Target, a T9SS type A sorting domain-containing protein from Carboxylicivirga: MVTLTGVSTLATNLSNEDLYKSLKVYPNPVINEMTIDITNDMAKQIRVFNSTGRIVKAFVQSNELNSIPMGDLPQGIYFLQIKLESSDTTLTRKIVKR

Starting design, an 81-residue minibinder: QNPASSKADEERDARRRRALVRLAREIGSEEAERIVDRLLKFRKETAAKAKSPVEYRENSDIILDGIKEWLEELAKELAAQ

The predicted pose of the binder on its target:
């Protein structure tokens, strides 16, 4: 790839930043359910980690990836990690559970 | 290096980690110190899986920022008591 090499220094951060913006999670803070919305991609894996770094929710089905029940979890901070189908990239979000 | 991190990224993260541990100690809560230690382990495990510099930096920054925000909120709550 001759790469757009003069352009590649411009393009690399925009392309990566767009990938990270592709994931929206709301509401945050969350009480009962959080919605996961991914632009033009799908999650092949969703994991929610508690404050000890242990998994408390795990999903591998794309049809169940729009809504995650959180109401059964104690209040505190959690980390959501989503592995994208197209790139195998892991995106992380901080979640506040009330 | 095979990880998507540079030496500069790792040094910056190390300074941030030390600052977070110090903040937890200044708060004076053993539970806060334990939670910070566990979340820093989670950060380390996440960073080890990164496949690109952007993945490393974004995931590490989000986790470290989240710990800082949690500690700052805890400090505010304790100061209001």

The site centres on the target's strands, including Phe49, Ile77, Phe79, Gln81 and the stretch from Asp88 to Lys94. It is flanked by the Ser51 to Arg54 loop and a helix bearing Asn16 and Tyr20. The binder meets it mainly with helices 2 and 3.

Every structure and binding outcome here is predicted by computation, not measured. Each mutant is built on and compared with the incumbent, the best design so far. Target residues are marked as such, and all others are the binder's.

Q: In helix 3, Ile63 packs against target Phe79 and Glu69 forms a salt bridge with target Lys94. Does predicted binding survive p.Ile63Pro/p.Glu69Lys intact?

A: No, it weakens, and no reliable binding mode emerges. Proline tends to disrupt helices, and Lys69 would face another positive charge. Either could be responsible.

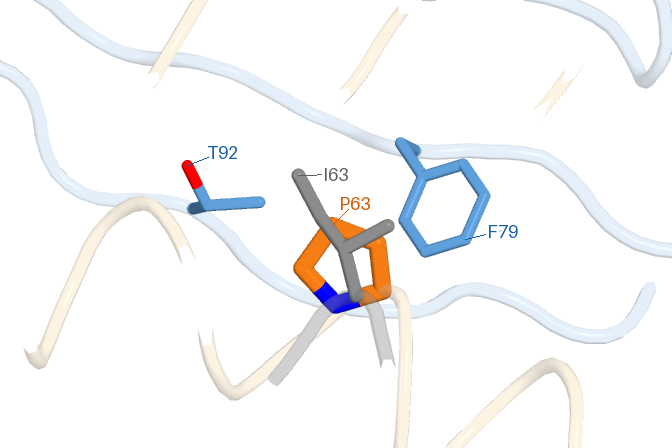
p.Ile63Pro overlaid on the incumbent's pose by target Phe79 and Thr92, with the old side chain gray, the new one orange and target residues blue. Only one of the repeated predictions is pictured each time, with dashes for its possible hydrogen bonds; some don't hold up in repeat predictions, and the text doesn't count them.

Q: Asn59 in helix 3 hydrogen-bonds to the backbone of target Thr90 and Thr92, and also bonds to and packs on the latter's side chain. Glu69 pairs with target Lys94. Rate p.Asn59Met/p.Glu69Leu: helps, hurts, or neutral?

A: It hurts predicted binding, leaving the binder's placement uncertain. Neither hydrophobic side chain can reproduce those polar links, a likely cost that cannot be divided between the swaps.

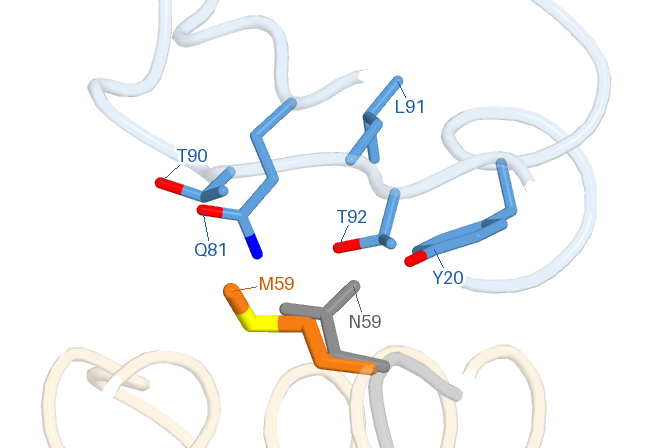
p.Asn59Met overlaid on the incumbent's pose near target Tyr20, Thr90 and Thr92.

Q: Glu58 in helix 3 lies against target Tyr20. Characterise the predicted outcome of p.Glu58Arg.

A: Impaired binding, with no dependable model of the complex. The swap lengthens the side chain and reverses its charge, but the lone contact does not reveal why that matters.

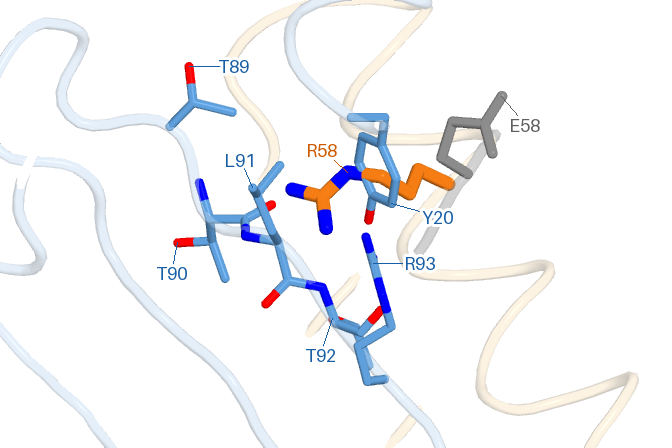
p.Glu58Arg overlaid on the incumbent's pose near target Tyr20 and Arg93.

Q: Phe42 in helix 2 nestles against target Phe49, Phe79 and Gln81. Can I order p.Phe42Trp without worrying about losing binding?

A: No, binding is expected to drop, and the docking becomes uncertain. Tryptophan is still aromatic, but its double ring is probably too bulky for a spot that fits phenylalanine.

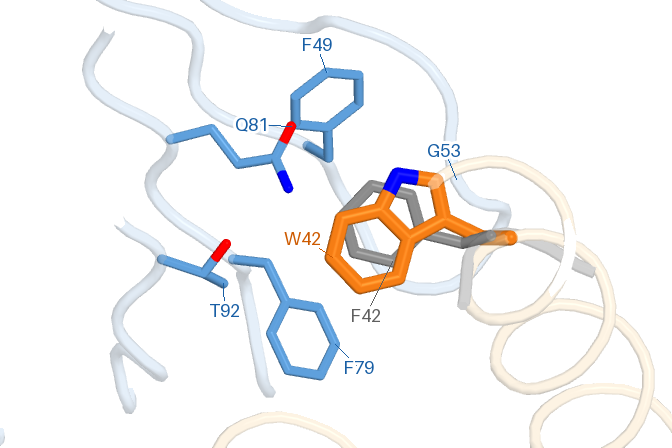
p.Phe42Trp overlaid on the incumbent's pose among target Phe49, Phe79 and Gln81.

Q: Lys49 in helix 2 sits close to target Arg47, which is also positive. Does modelled binding survive p.Lys49Gln intact?

A: Yes, and it improves, so this mutant becomes the incumbent. Gln49 only grazes target Arg47, Gln81, Lys83 and Thr90, while Glu55 gains packing on target Thr90. The benefit probably comes from removing repulsion while keeping a polar surface.

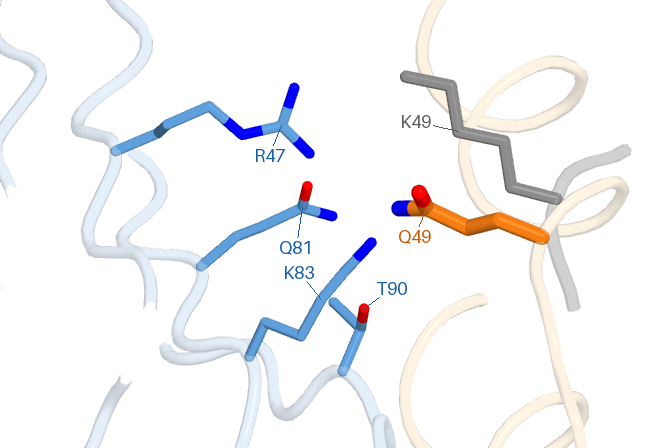
p.Lys49Gln beside target Arg47, Gln81, Lys83 and Thr90.

Q: With Gln49 in place, Glu58 still rests on target Tyr20. Rate p.Glu58Arg in this background: helps, hurts, or neutral?

A: It hurts predicted binding badly, and no convincing complex forms. Easing the repulsion at position 49 apparently does not make arginine acceptable here.

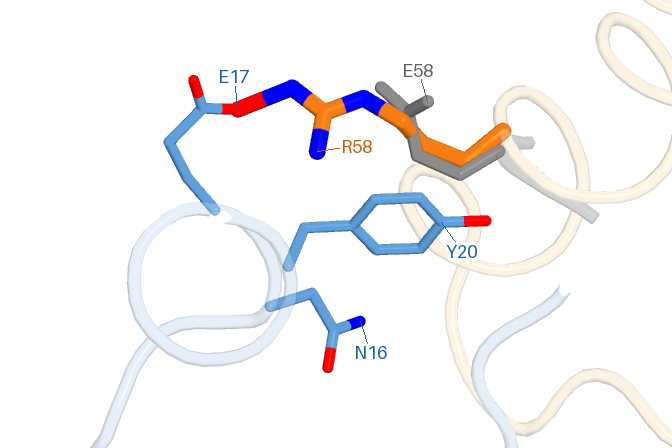
p.Glu58Arg with target Asn16, Glu17 and Tyr20.

Q: Asp37 in helix 2 has no lasting target contact, while Ile62 in helix 3 packs on target Tyr20, Thr92 and Arg93. Characterise the predicted outcome of p.Asp37Glu/p.Ile62Glu.

A: Improved binding, and both swaps are carried forward. Glu62 gives up target Tyr20, keeps the other two contacts and hydrogen-bonds to the backbone of target Lys94. Ile63 gains packing on target Thr92, and Glu37 remains uninvolved. Glutamate plausibly suits this basic stretch, though neither swap is tested alone.

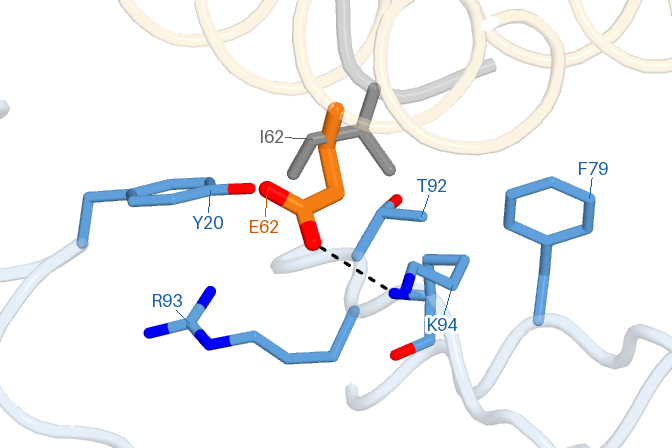
p.Ile62Glu beside target Tyr20, Thr92, Arg93 and Lys94.

Q: Glu55 in helix 3 packs on target Thr89 and Thr90 and hydrogen-bonds to the latter's backbone. Can I order p.Glu55Lys without worrying about losing binding?

A: No, predicted binding falls steeply, with no trustworthy pose. Glutamate can accept a hydrogen bond from a backbone NH and lysine's side chain cannot, so an anchor on the strand is probably lost.

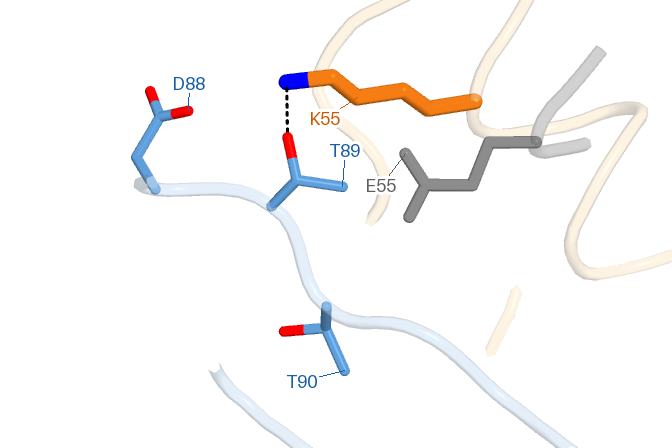
p.Glu55Lys near target Asp88, Thr89 and Thr90.

Q: Lys51, in the loop between helices 2 and 3, starts out salt-bridged to target Asp88 but only brushes it in the incumbent. Does computed binding survive p.Lys51Gln intact?

A: No, it weakens greatly. Gln51 packs on target Asp88, and Phe42 loses a contact with target Gly53. Charge attraction may matter even without close contact, but the contacts hardly explain so large a drop.

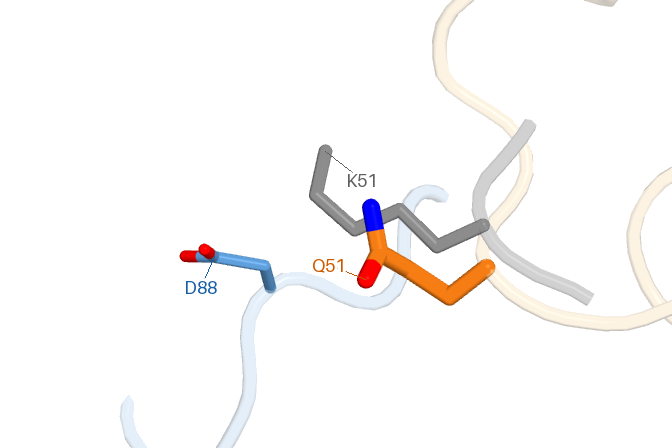
p.Lys51Gln next to target Asp88.

Q: Arg38 in helix 2 packs on target Thr52, near the like-charged target Arg54. Phe42 touches target Phe49, Gly53, Phe79 and Gln81, and Glu55 holds target Thr89 and Thr90. Rate p.Arg38Glu/p.Phe42Asn/p.Glu55Thr: helps, hurts, or neutral?

A: It hurts predicted binding severely, and the binder finds no clear position. Asn42 gives up the aromatic packing, and Thr55 may be too short to reach the strand. Those likely losses could mask any charge benefit from Glu38.

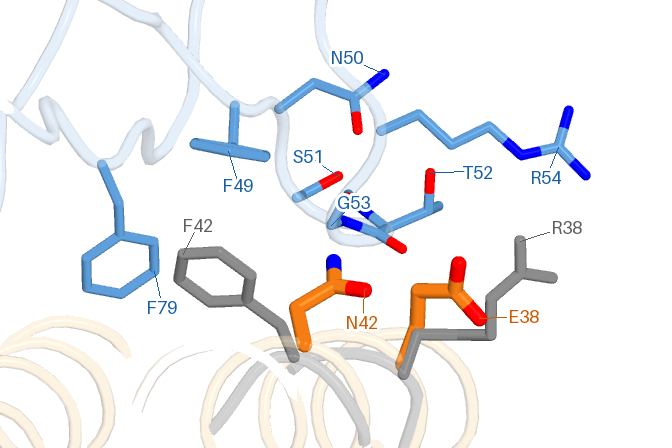
p.Phe42Asn and p.Arg38Glu overlaid on the incumbent's pose near target Phe49, Thr52, Arg54 and Phe79.

Q: Glu55 and Asn59, one helical turn apart, both hydrogen-bond to the target strand carrying Thr90 and Thr92. Characterise the predicted outcome of p.Glu55Tyr/p.Asn59Ile.

A: Heavily impaired binding, without a credible docked structure. Isoleucine has no side-chain hydrogen-bonding group, and tyrosine differs greatly from glutamate in shape. Together they probably undo the grip on this strand.

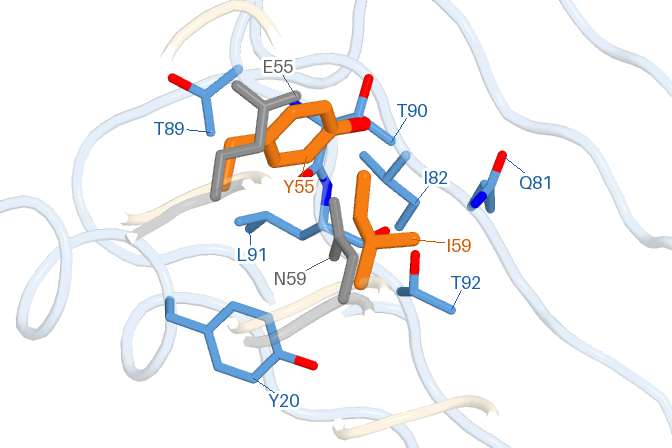
p.Glu55Tyr and p.Asn59Ile overlaid on the incumbent's pose along target Thr89 to Thr92.

Q: Trp70 in helix 3 leans on target Ile77. Can I order p.Trp70Asn without worrying about losing binding?

A: Yes, binding is predicted to improve, and this is the new incumbent. Asn70 still packs on target Ile77 and adds a hydrogen bond to the backbone of target Ser51, although Phe42 loses touch with target Gly53. A small amide seems to serve this edge better than a large ring, by reaching a polar partner in the loop.

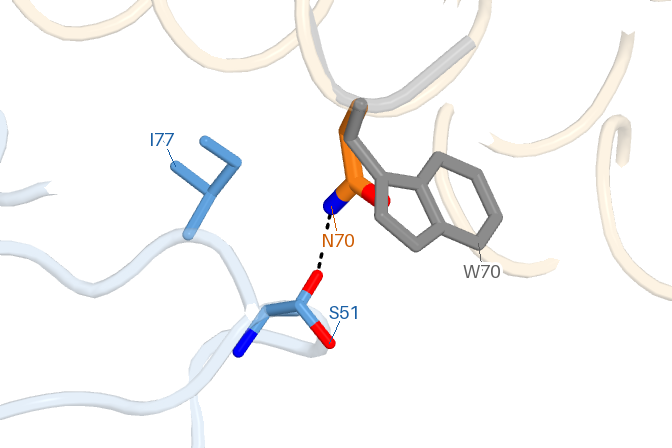
p.Trp70Asn by target Ser51 and Ile77, with the old binder overlaid on the new pose.

Q: In this incumbent, Glu58 continues to pack on target Tyr20. Does modelled binding survive p.Glu58Arg intact here?

A: No, it weakens sharply, even though Arg58 keeps the packing on target Tyr20. The contacts therefore do not explain the loss. A penalty for positive charge would fit all three backgrounds, but remains an inference.

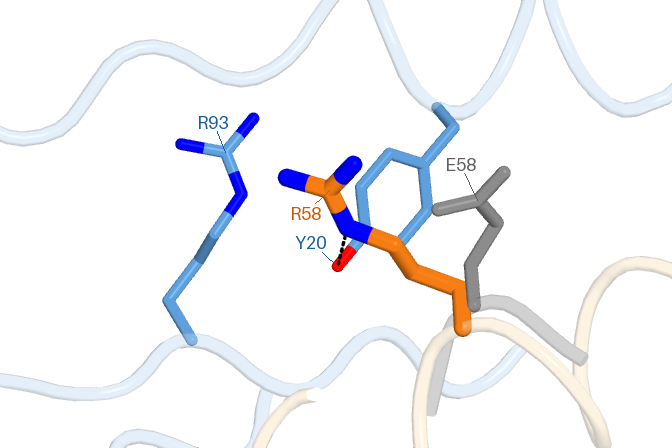
p.Glu58Arg beside target Tyr20 and Arg93.

Q: In helix 2, Lys41 has no consistent target partner and Thr46 hydrogen-bonds to target Gln81. Glu58 meets target Tyr20. Rate p.Lys41Glu/p.Thr46Ile/p.Glu58Arg: helps, hurts, or neutral?

A: It hurts predicted binding greatly, and the binder docks differently. Ile46 now packs on target Phe79, Thr92 and Lys94, while neither Glu41 nor Arg58 holds a contact. Losing the Thr46 hydrogen bond may encourage the shift, but p.Glu58Arg is already costly alone.

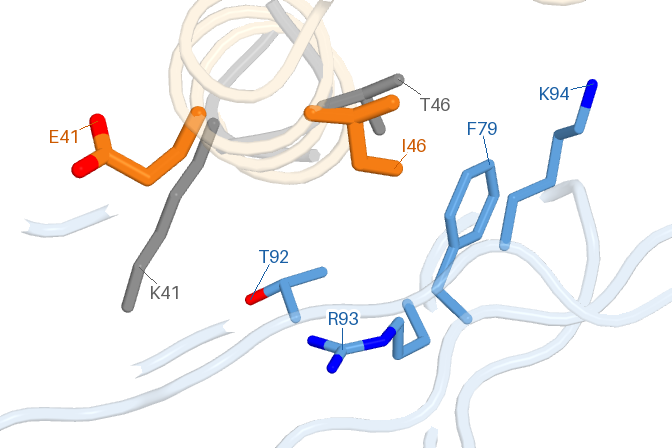
p.Thr46Ile and p.Lys41Glu with target Phe79, Thr92, Arg93 and Lys94, the old binder overlaid on the new pose.

Q: Leu39 in helix 2 packs on target Ser51, Thr52 and Phe79, and Thr46 bonds to target Gln81. Characterise the predicted outcome of p.Leu39Ser/p.Thr46Ile.

A: Much poorer binding, with no well-defined pose. Serine offers less packing surface, and isoleucine lacks threonine's hydroxyl. This mutant cannot show which loss matters more.

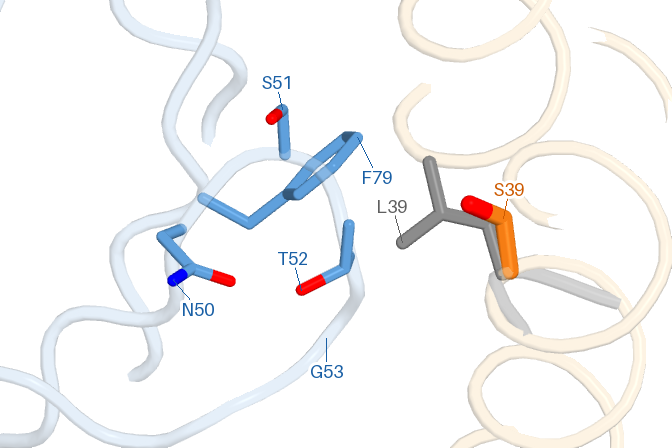
p.Leu39Ser overlaid on the incumbent's pose near target Ser51, Thr52 and Phe79.

Q: Leu39 has those same contacts, while Lys44 and Glu45 in helix 2 make no stable ones. Can I order p.Leu39Ser/p.Lys44Arg/p.Glu45Arg without worrying about losing binding?

A: Yes, binding is expected to improve, and all three swaps join the incumbent. Ser39 only skims target Ser51 and Thr52, Arg44 has no steady partner, and Arg45 hydrogen-bonds to the backbone of target Gly53. Phe42 regains target Gly53, and Asn70's bond moves from the backbone to the side chain of target Ser51. Lys51 loses a salt bridge to target Asp88 that is present in the preceding incumbent.

Arginine's long reach to the loop is a plausible source of the gain, but no swap is isolated. Ser39 is tolerated in this company, which casts suspicion on Ile46 in the previous mutant.

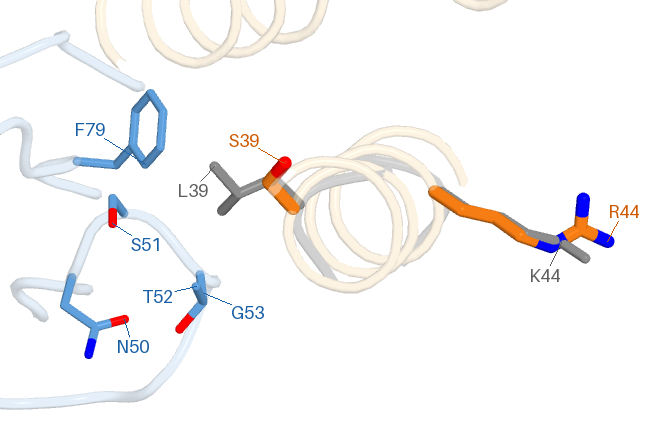
p.Leu39Ser and p.Lys44Arg with target Ser51, Thr52, Gly53 and Phe79.

Q: Ser52 in the binder's loop hydrogen-bonds to target Asn16. Glu58 packs on target Tyr20 and bonds to it through its own backbone. Glu62 packs on target Thr92 and Arg93 and bonds to the backbone of target Lys94. Does predicted binding survive p.Ser52Leu/p.Glu58Asp/p.Glu62Asp intact?

A: No, it weakens drastically, and no secure pose remains. Leucine removes a hydroxyl, and each aspartate keeps the charge but shortens the reach. Any of these could contribute.

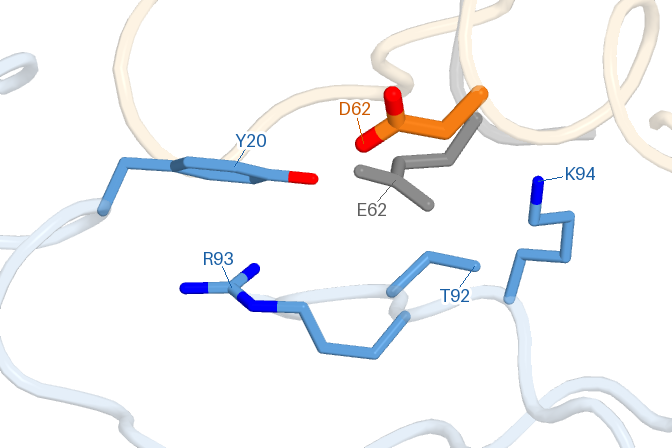
p.Glu62Asp overlaid on the incumbent's pose near target Thr92, Arg93 and Lys94.

Q: Gly66 in helix 3 lightly touches target Ile77, Phe79 and Lys94. Rate p.Gly66Met: helps, hurts, or neutral?

A: It hurts predicted binding substantially, leaving the complex ill-defined. Glycine probably lets the helix lie close to the strands, where methionine would find no room.

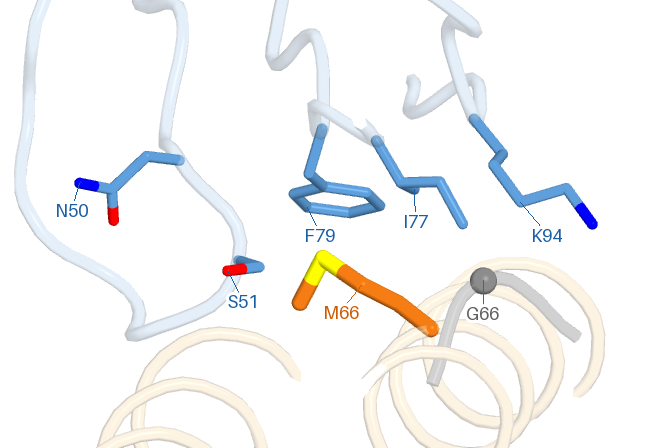
p.Gly66Met near target Ile77, Phe79 and Lys94.

The overall best design carries p.Asp37Glu/p.Leu39Ser/p.Lys44Arg/p.Glu45Arg/p.Lys49Gln/p.Ile62Glu/p.Trp70Asn. Its predicted binding is far better than the starting design's, and its interface is modelled with confidence.

Its sequence: QNPASSKADEERDARRRRALVRLAREIGSEEAERIVERSLKFRRRTAAQAKSPVEYRENSDEILDGIKENLEELAKELAAQ

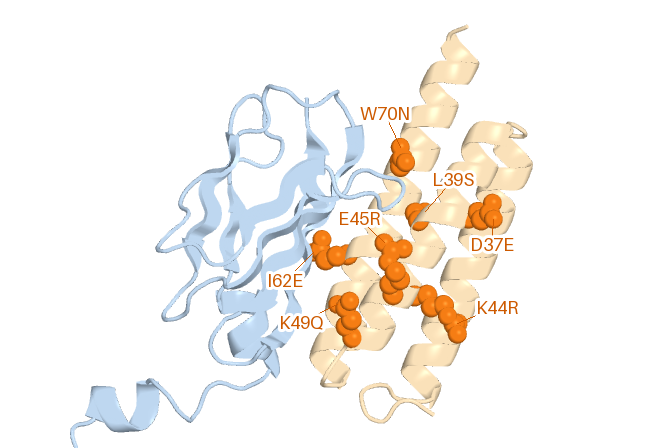
The whole final complex, with the target pale blue, the binder pale orange and side chains that differ from the start as orange spheres.

For this target, the predictions favor a compact hydrophobic centre ringed by polar contacts. Phe42 lies on target Phe49 and Phe79, Ile63 on target Phe79 and Thr92, and Gly66 appears to allow a close approach. Along the target's Thr90 to Lys94 strand, they favor side chains that can hydrogen-bond to backbone: Glu55, Asn59 and Glu62. Glu69 adds a salt bridge to target Lys94.

At the rim, the favored design places Arg45 by target Gly53, Thr46 by target Gln81 and a small polar Asn70 by target Ser51. It has neutral Gln49 near target Arg47 and positive Lys51 near target Asp88. Ser52, Val54 and Glu58 meet the target's helix.

The clearest warnings come from single swaps: the predictions disfavor extra bulk at binder positions 42 and 66, lysine at 55, arginine at 58 and glutamine at 51. On the weaker evidence of combined swaps, they also argue against hydrophobic replacements at 46, 52, 59 and 69, lysine at 69, shorter acids at 58 and 62, and proline within helix 3.